Substitutions in a minibinder against a bacterial DUF1579 domain-containing protein

The target is a bacterial DUF1579 domain-containing protein: MTDREREFTEQMRNVVLIGNFTIEGRERRDGLPERYEITEVSKLEGDRWRFNARVKYGNVDVTLPVVVPMVWAGDTPMISITDFAIPGLGDEFGARVVFYDNRYAGTWDHGEYGGMMYGTIEPLAGQ

The starting binder is: SMTVAELMKRVLEKLAAGNHDDPQVQEDLNELTRRALAGDEDAQKLGTILIFAIGSSEEMIDIFAESVQ

The two are predicted to dock like this:
């Protein structure tokens, strides 16, 4: 792993992404809350990275391996999901998310829906 | 027997209906996790979709549940 890759791996250990997303094409309020817990990230083969993301909803509490392609602009990583299509699951999903200086920002799309997502990267308070 | 897409449809439908306490939701998520760790590319992509649906709000869960029909 390069130095920038190692730094990103360290920065993303036991963090929470706290921010907002928007939904274009629906008449909804600007900015709705979002929260993503990341326990760790690791580089796989090629440009693929695994994020171990924890989801809690009601009594559900699972950590899912999220495997996504990443690209780099200099020292700045970006998740680059261009066409996640899964047979039988409807429209394609996309997301382009930049990470820098404890912030994230990007776009998401799913069929006719899409919008922005952005926020901060903070340490998970004592688990 | 059930495909990755069918499992995710069931999870999203139950979450959108407010049935998050149904043990089937946890069982389906465990199976999706198992498949993703074993290298199933569709299960790995679904992990991404699920995180966006649950990590955001009930509105995102509804959007994804509507999309999967």
């Amino acid at each position: 792993m390069t130095d920038r890759e190692r730094e990103f791996t360290e920065q993303m250990r036991n963090v929470v992404l706290i921010g907002n997303f928007t939904i274009e094409g629906r008449e909804r309020r600007d900015g709705l809350p979002e929260r993503y817990e990341i326990t760790e990230v690791s580089k796989l083969e090629g440009d693929r990275w695994r994020f171990n993301a924890r989801v809690k909803y009601g009594n559900v509490d699972v950590t899912l391996p999220v495997v996504v392609p990443m690209v780099w602009a200099g020292d700045t990583p970006m998740i680059s999901i261009t066409d996640f299509a899964i047979p039988g699951l409807g429209d394609e999903f996309g997301a382009r998310v930049v990470f820098y200086d404890n912030r994230y920002a990007g776009t998401w799309d799913h069929g006719e829906y899409g919008g922005m997502m952005y926020g901060t990267i903070e340490p998970l308070a004592g688990q | 027997s059930m495909t990755v897409a069918e499992l995710m449809k069931r999870v999203l439908e139950k979450l959108a209906a407010g049935n998050h306490d149904d043990p089937q939701v946890q069982e389906d998520l465990n199976e999706l996790t198992r498949r993703a760790l074993a290298g199933d590319e569709d299960a790995q992509k679904l992990g991404t979709i699920l995180i966006f649906a649950i990590g955001s709000s009930e509105e995102m869960i509804d959007i994804f549940a509507e999309s999967v029909q």

None of these binders has been made or assayed, and all structures and effects on binding are computed predictions.

Design 1 introduces L15->I/L29->F into the starting binder, where L15 rests on target Y57 and L29 on target V60 and V62. Predicted stability is essentially unchanged, so the start remains the running best. I15 adds target V60, while F29 exchanges it for L64, suggesting that nonpolar contact is merely redistributed.

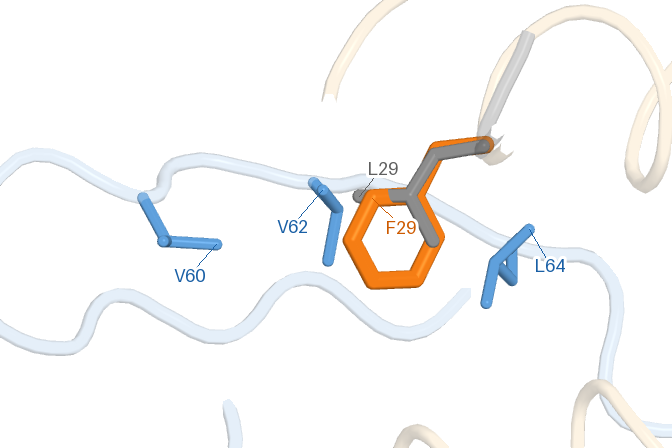
L29->F beside target V60, V62 and L64, with the old side chain gray, the new one orange and target residues blue. Each close-up shows one of several predicted models, with close polar atoms joined by dashes; the discussion ignores those that don't recur across predictions.

Design 2 carries G55->S/E59->H. Binder G55 shares a backbone hydrogen bond with target R35, and E59 grazes target I23, R26, R28 and L32. The pair is predicted to be neutral and is not kept. S55 preserves the bond and adds contact with target Y36, so a small side chain apparently fits here.

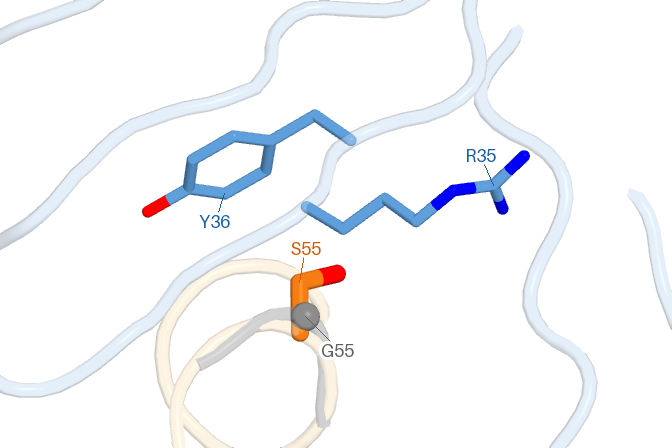
G55->S with target R35 and Y36.

In design 3, L15->K/E58->S alters two neighbors of target Y57, which L15 lies against and E58 only brushes. The change is predicted to destabilize the complex and is dropped. K15 still meets the tyrosine, but binder S58 and I61 do not. Poorer nonpolar cover for the ring may outweigh contacts gained elsewhere.

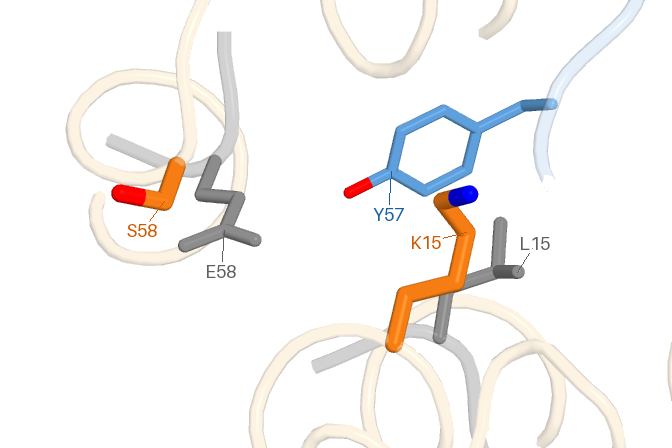
L15->K/E58->S around target Y57.

Design 4 makes Q44->F/K45->L in helix 3, where Q44 contacts target V67 and K45 spans target F84 and I86. A less stable complex is predicted, and the start is retained. F44 and L45 still meet target V67 and F84, respectively, but both L45 and binder D42 lose target I86. Added hydrophobicity may not replace lysine's reach.

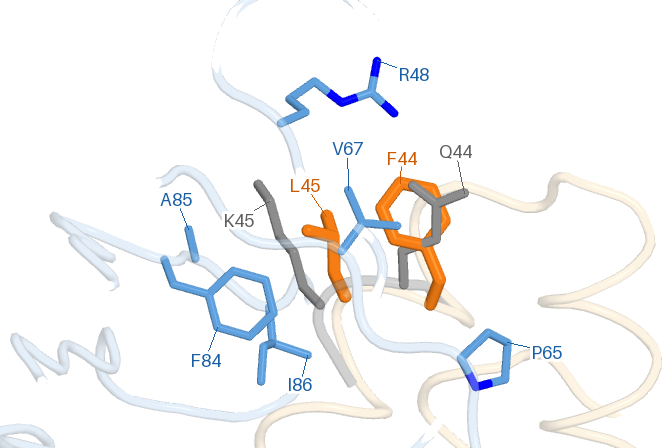
Q44->F/K45->L with target V67, F84 and I86.

Design 5 combines H20->D/I51->A. Binder H20, in a loop, touches target Y57 and G58, while I51 in helix 3 sits against target Y36, A53, V55, L64 and V66. The pair is predicted to stabilize the complex greatly, and this becomes the running best. D20 hydrogen-bonds to the backbone and side chain of target N59, A51 touches only target L64, and binder T48 gains a bond to the target V67 backbone. Alanine may let the helix settle against the strands, although the new loop bonds could also explain the gain.

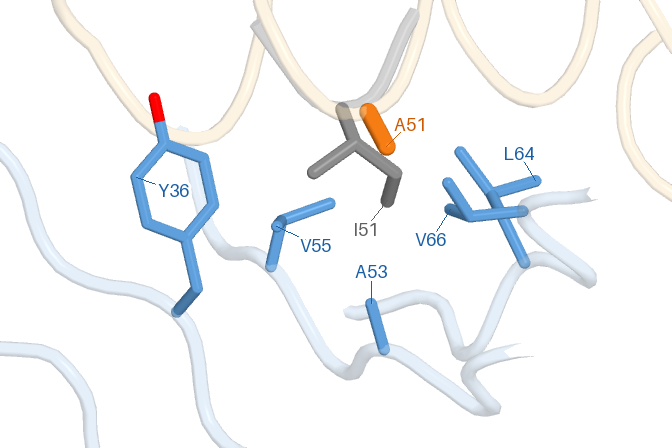
I51->A among target Y36, A53, V55, L64 and V66.

Design 6 adds E58->V/I63->E in helix 4, where E58 now leans on target Y57 and I63 on target I23, R26 and Y113. These substitutions are predicted to destabilize the complex and are discarded. V58 keeps its contact, whereas E63 bonds to target H110 but leaves I23 and Y113. A carboxylate probably suits this partly nonpolar patch poorly.

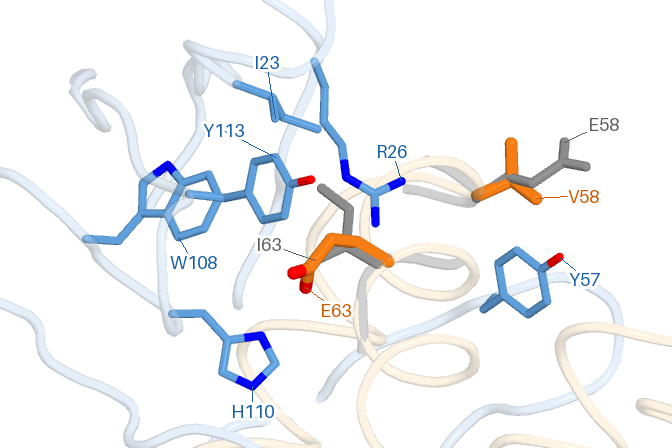
E58->V/I63->E with target I23, R26, Y57, H110 and Y113.

Design 7, S57->A/E58->D, replaces residues touching target F21 and Y57, respectively. The complex is predicted to be destabilized relative to design 5. Both contacts persist, and D58 even hydrogen-bonds to the tyrosine, so the contacts do not explain the result.

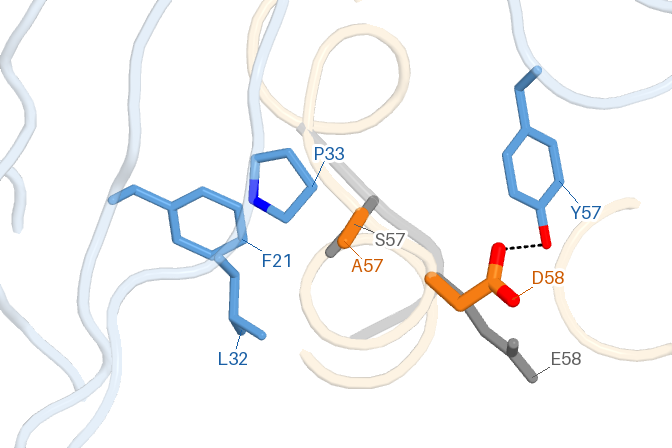
S57->A/E58->D near target F21 and Y57.

Design 8 places I49->S/L50->K in helix 3, where I49 meets target F93 and L50 lightly touches target L64. Strong destabilization is predicted, and neither substitution is kept. The binder cannot be placed reliably, leaving its new contacts unknown. Polar groups facing a hydrophobic surface are a plausible cause.

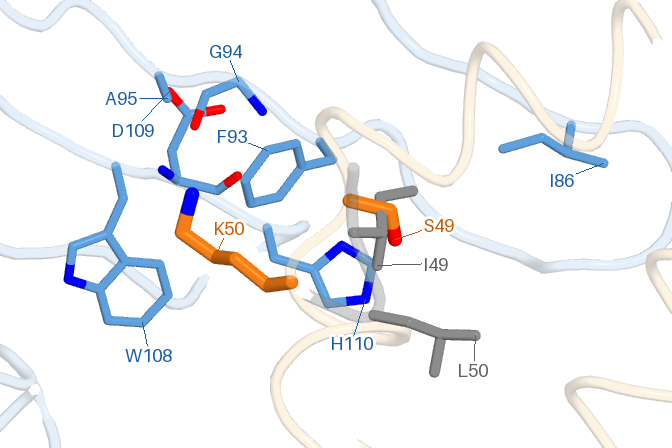
I49->S/L50->K overlaid on the earlier design's pose, near target I86, F93 and W108.

In design 9, M8->A/L15->V shortens two helix 1 residues that contact target L89 and Y57, respectively. Predicted stability stays level, and design 5 stands. Both smaller residues keep their partners, suggesting that neither site needs a long side chain.

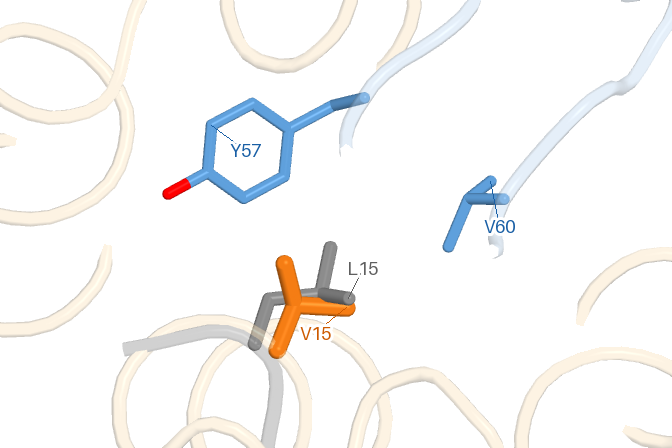
L15->V with target Y57 and V60.

Design 10 makes the single substitution F52->V, removing a ring that lies against target F93, W108 and M117. It is predicted neither to stabilize nor to destabilize the complex and is not adopted. V52 only skims target Y36 and F93, while binder F64 picks up target W108, perhaps in compensation.

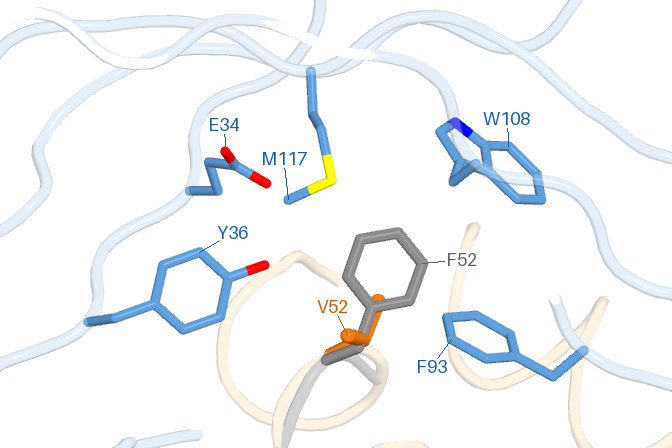
F52->V with target Y36, F93, W108 and M117.

Design 11 carries L15->Y/D42->K, at positions touching target Y57 and I86, respectively. The pair is predicted to destabilize the complex severely and is dropped. Y15 keeps its partner, but K42 hardly reaches the target, and binder D20 loses its bonds to target N59. The bulky ring may displace the binder loop, and the charge reversal may unsettle helix 3.

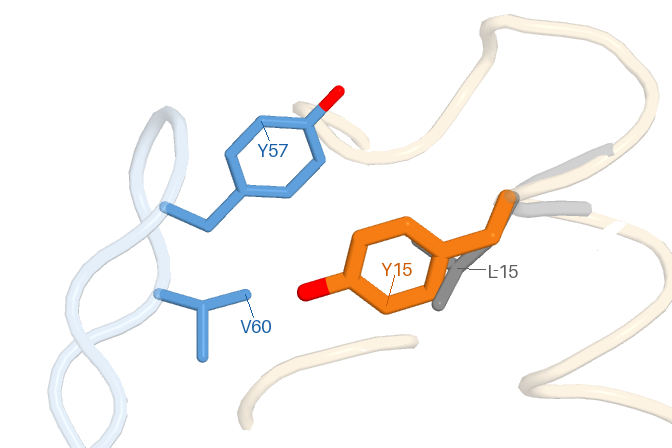
L15->Y beside target Y57 and V60.

Design 12 introduces G47->L/I54->V. Binder G47 makes faint contact with target L64, P65 and V66, and I54 rests on target V55 and K56. With no appreciable change predicted, design 5 remains the running best. L47 reaches target P65 and V54 meets target V55 and Y57, but binder A51 loses target L64, so gains and losses may cancel.

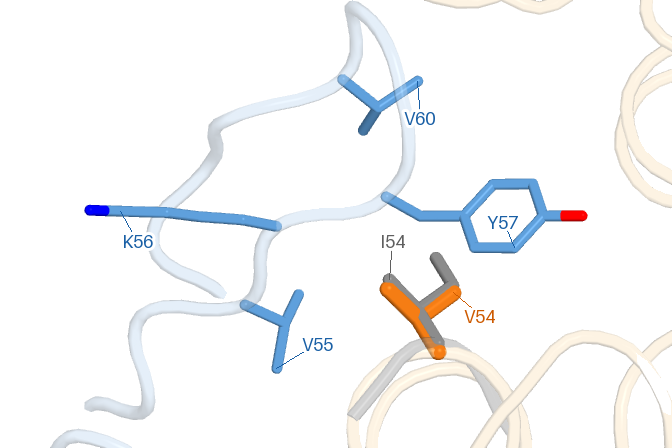
I54->V with target V55, K56 and Y57.

In design 13, F52->I/S57->N replaces the ring against target F93, W108 and M117 and the serine against target F21. The predicted effect is neutral, and the pair is set aside. I52 retains only target F93, and N57 keeps target F21. The ring at binder position 52 again appears dispensable.

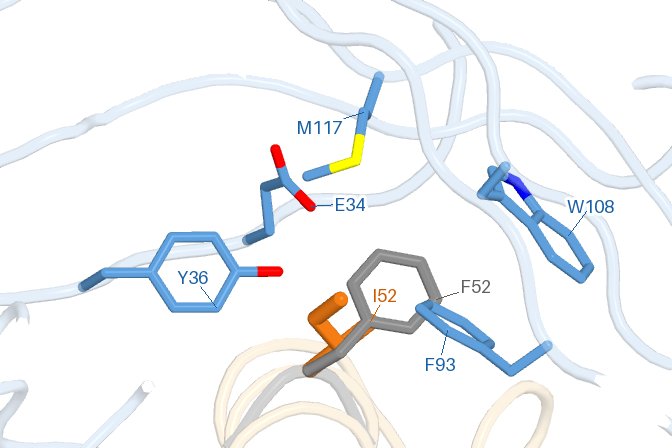
F52->I with target F93, W108 and M117.

Design 14 makes I61->L/I63->F, where I61 touches target Y57 and I63 touches target I23, R26 and Y113. This is predicted to destabilize the complex and is not carried forward. L61 keeps its partner, F63 trades target I23 for W108, and binder E66 loses its bond to target Y113. Shape, as well as hydrophobicity, seems to matter along helix 4.

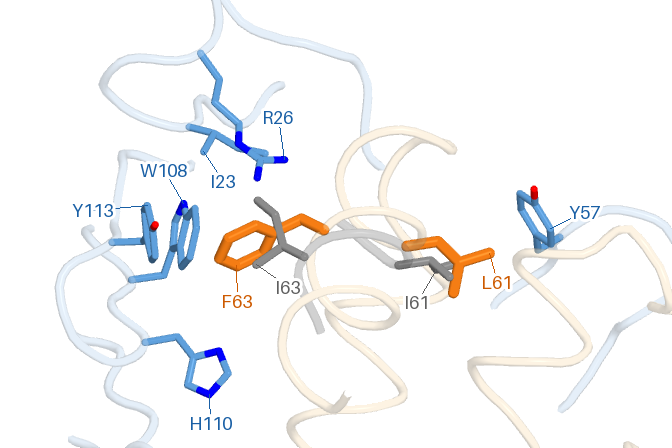
I61->L/I63->F with target I23, R26, Y57, W108 and Y113.

Design 15 has only L46->A, trimming a helix 3 residue that contacts target I86 and L89. The substitution is predicted to stabilize the complex, giving a new running best. A46 scarcely touches target I86, but binder V4 now reaches it, and binder F52 and F64 gain target A95 and W108, respectively. The leucine may have crowded this target loop.

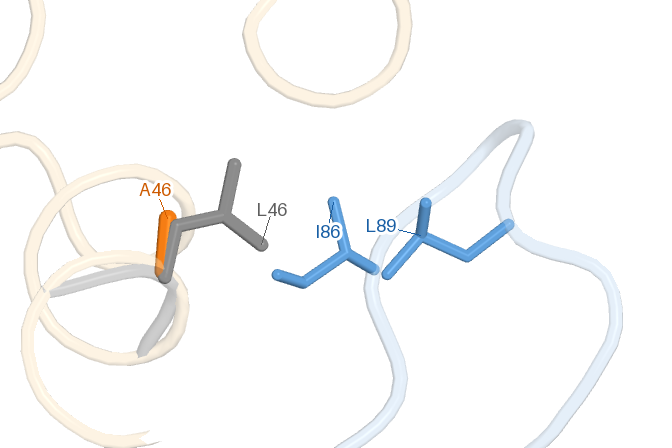
L46->A beside target I86 and L89.

Design 16 applies D42->G/A51->R, where D42 contacts target I86 and P87 and A51 contacts target L64. The complex is predicted to be greatly destabilized, so design 15 stands. R51 bonds to the backbone of target R35 and R54 and fills the site I51 once occupied, while G42 nearly loses contact and binder K9 leaves target G88 and L89. Burying a large, charged group probably costs more than its bonds return, though glycine may also weaken the helix.

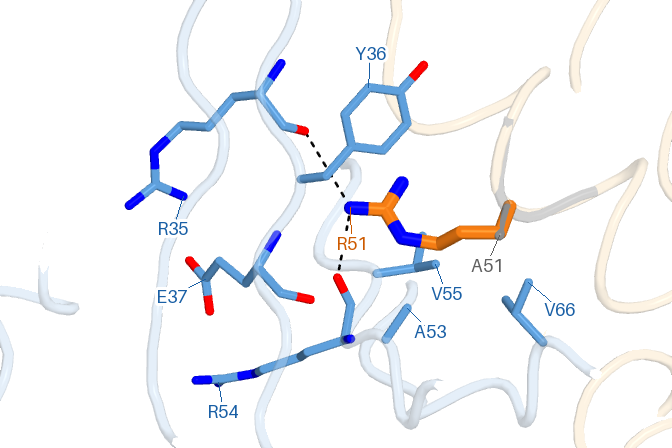
A51->R among target R35, Y36, A53, R54, V55 and V66.

Design 17 combines G47->T/S57->G. Binder G47 just grazes target L64, P65 and V66, and S57 rests on target F21. Together they are predicted to stabilize the complex, and both are kept. T47 lies against target L64 and P65 and hydrogen-bonds to the P65 backbone, while G57 gives up target F21. Threonine's hydroxyl may supply what leucine lacked in design 12, but a more flexible loop could also contribute.

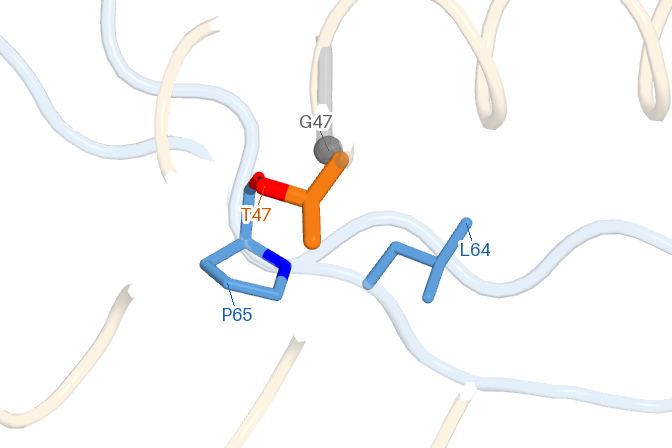
G47->T with target L64 and P65.

The overall best is design 17, carrying H20->D/L46->A/G47->T/I51->A/S57->G. Its interface is modelled with confidence, and its complex is predicted to be far more stable than the starting one. Its sequence is: SMTVAELMKRVLEKLAAGNDDDPQVQEDLNELTRRALAGDEDAQKATTILAFAIGSGEEMIDIFAESVQ

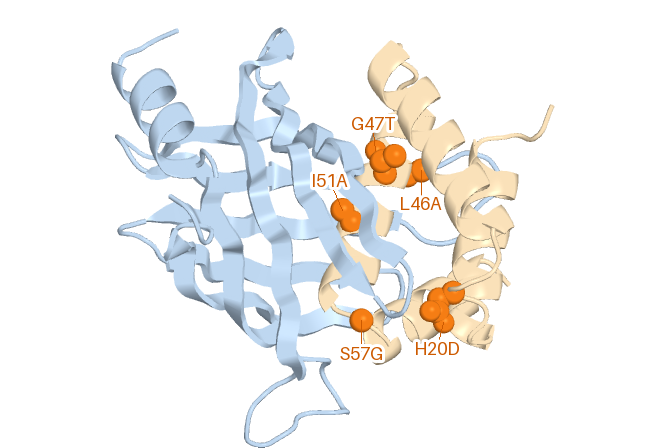
The final complex, with the target pale blue, the binder pale orange and side chains that differ from the start as orange spheres.

The predictions favor a binder whose helix 3 meets the target's nonpolar strands and adjoining loop with small side chains: alanine at 46 and 51, and threonine at 47 and 48 to bond with the target backbone. They also favor aspartate at 20, facing target N59, and glycine at 57, although only L46->A shows its benefit in isolation. Hydrophobic binder residues I49, M60, I61, I63 and F64 cover target F93, F21, Y57, I23 and H110, respectively, while positions 8, 15 and 52 tolerate smaller nonpolar groups. On the evidence of paired substitutions, the predictions disfavor bulk or charge at binder position 51, polar residues at 49 and 50, lysine or tyrosine at 15, and replacement of binder D42, K45, E58 or I63.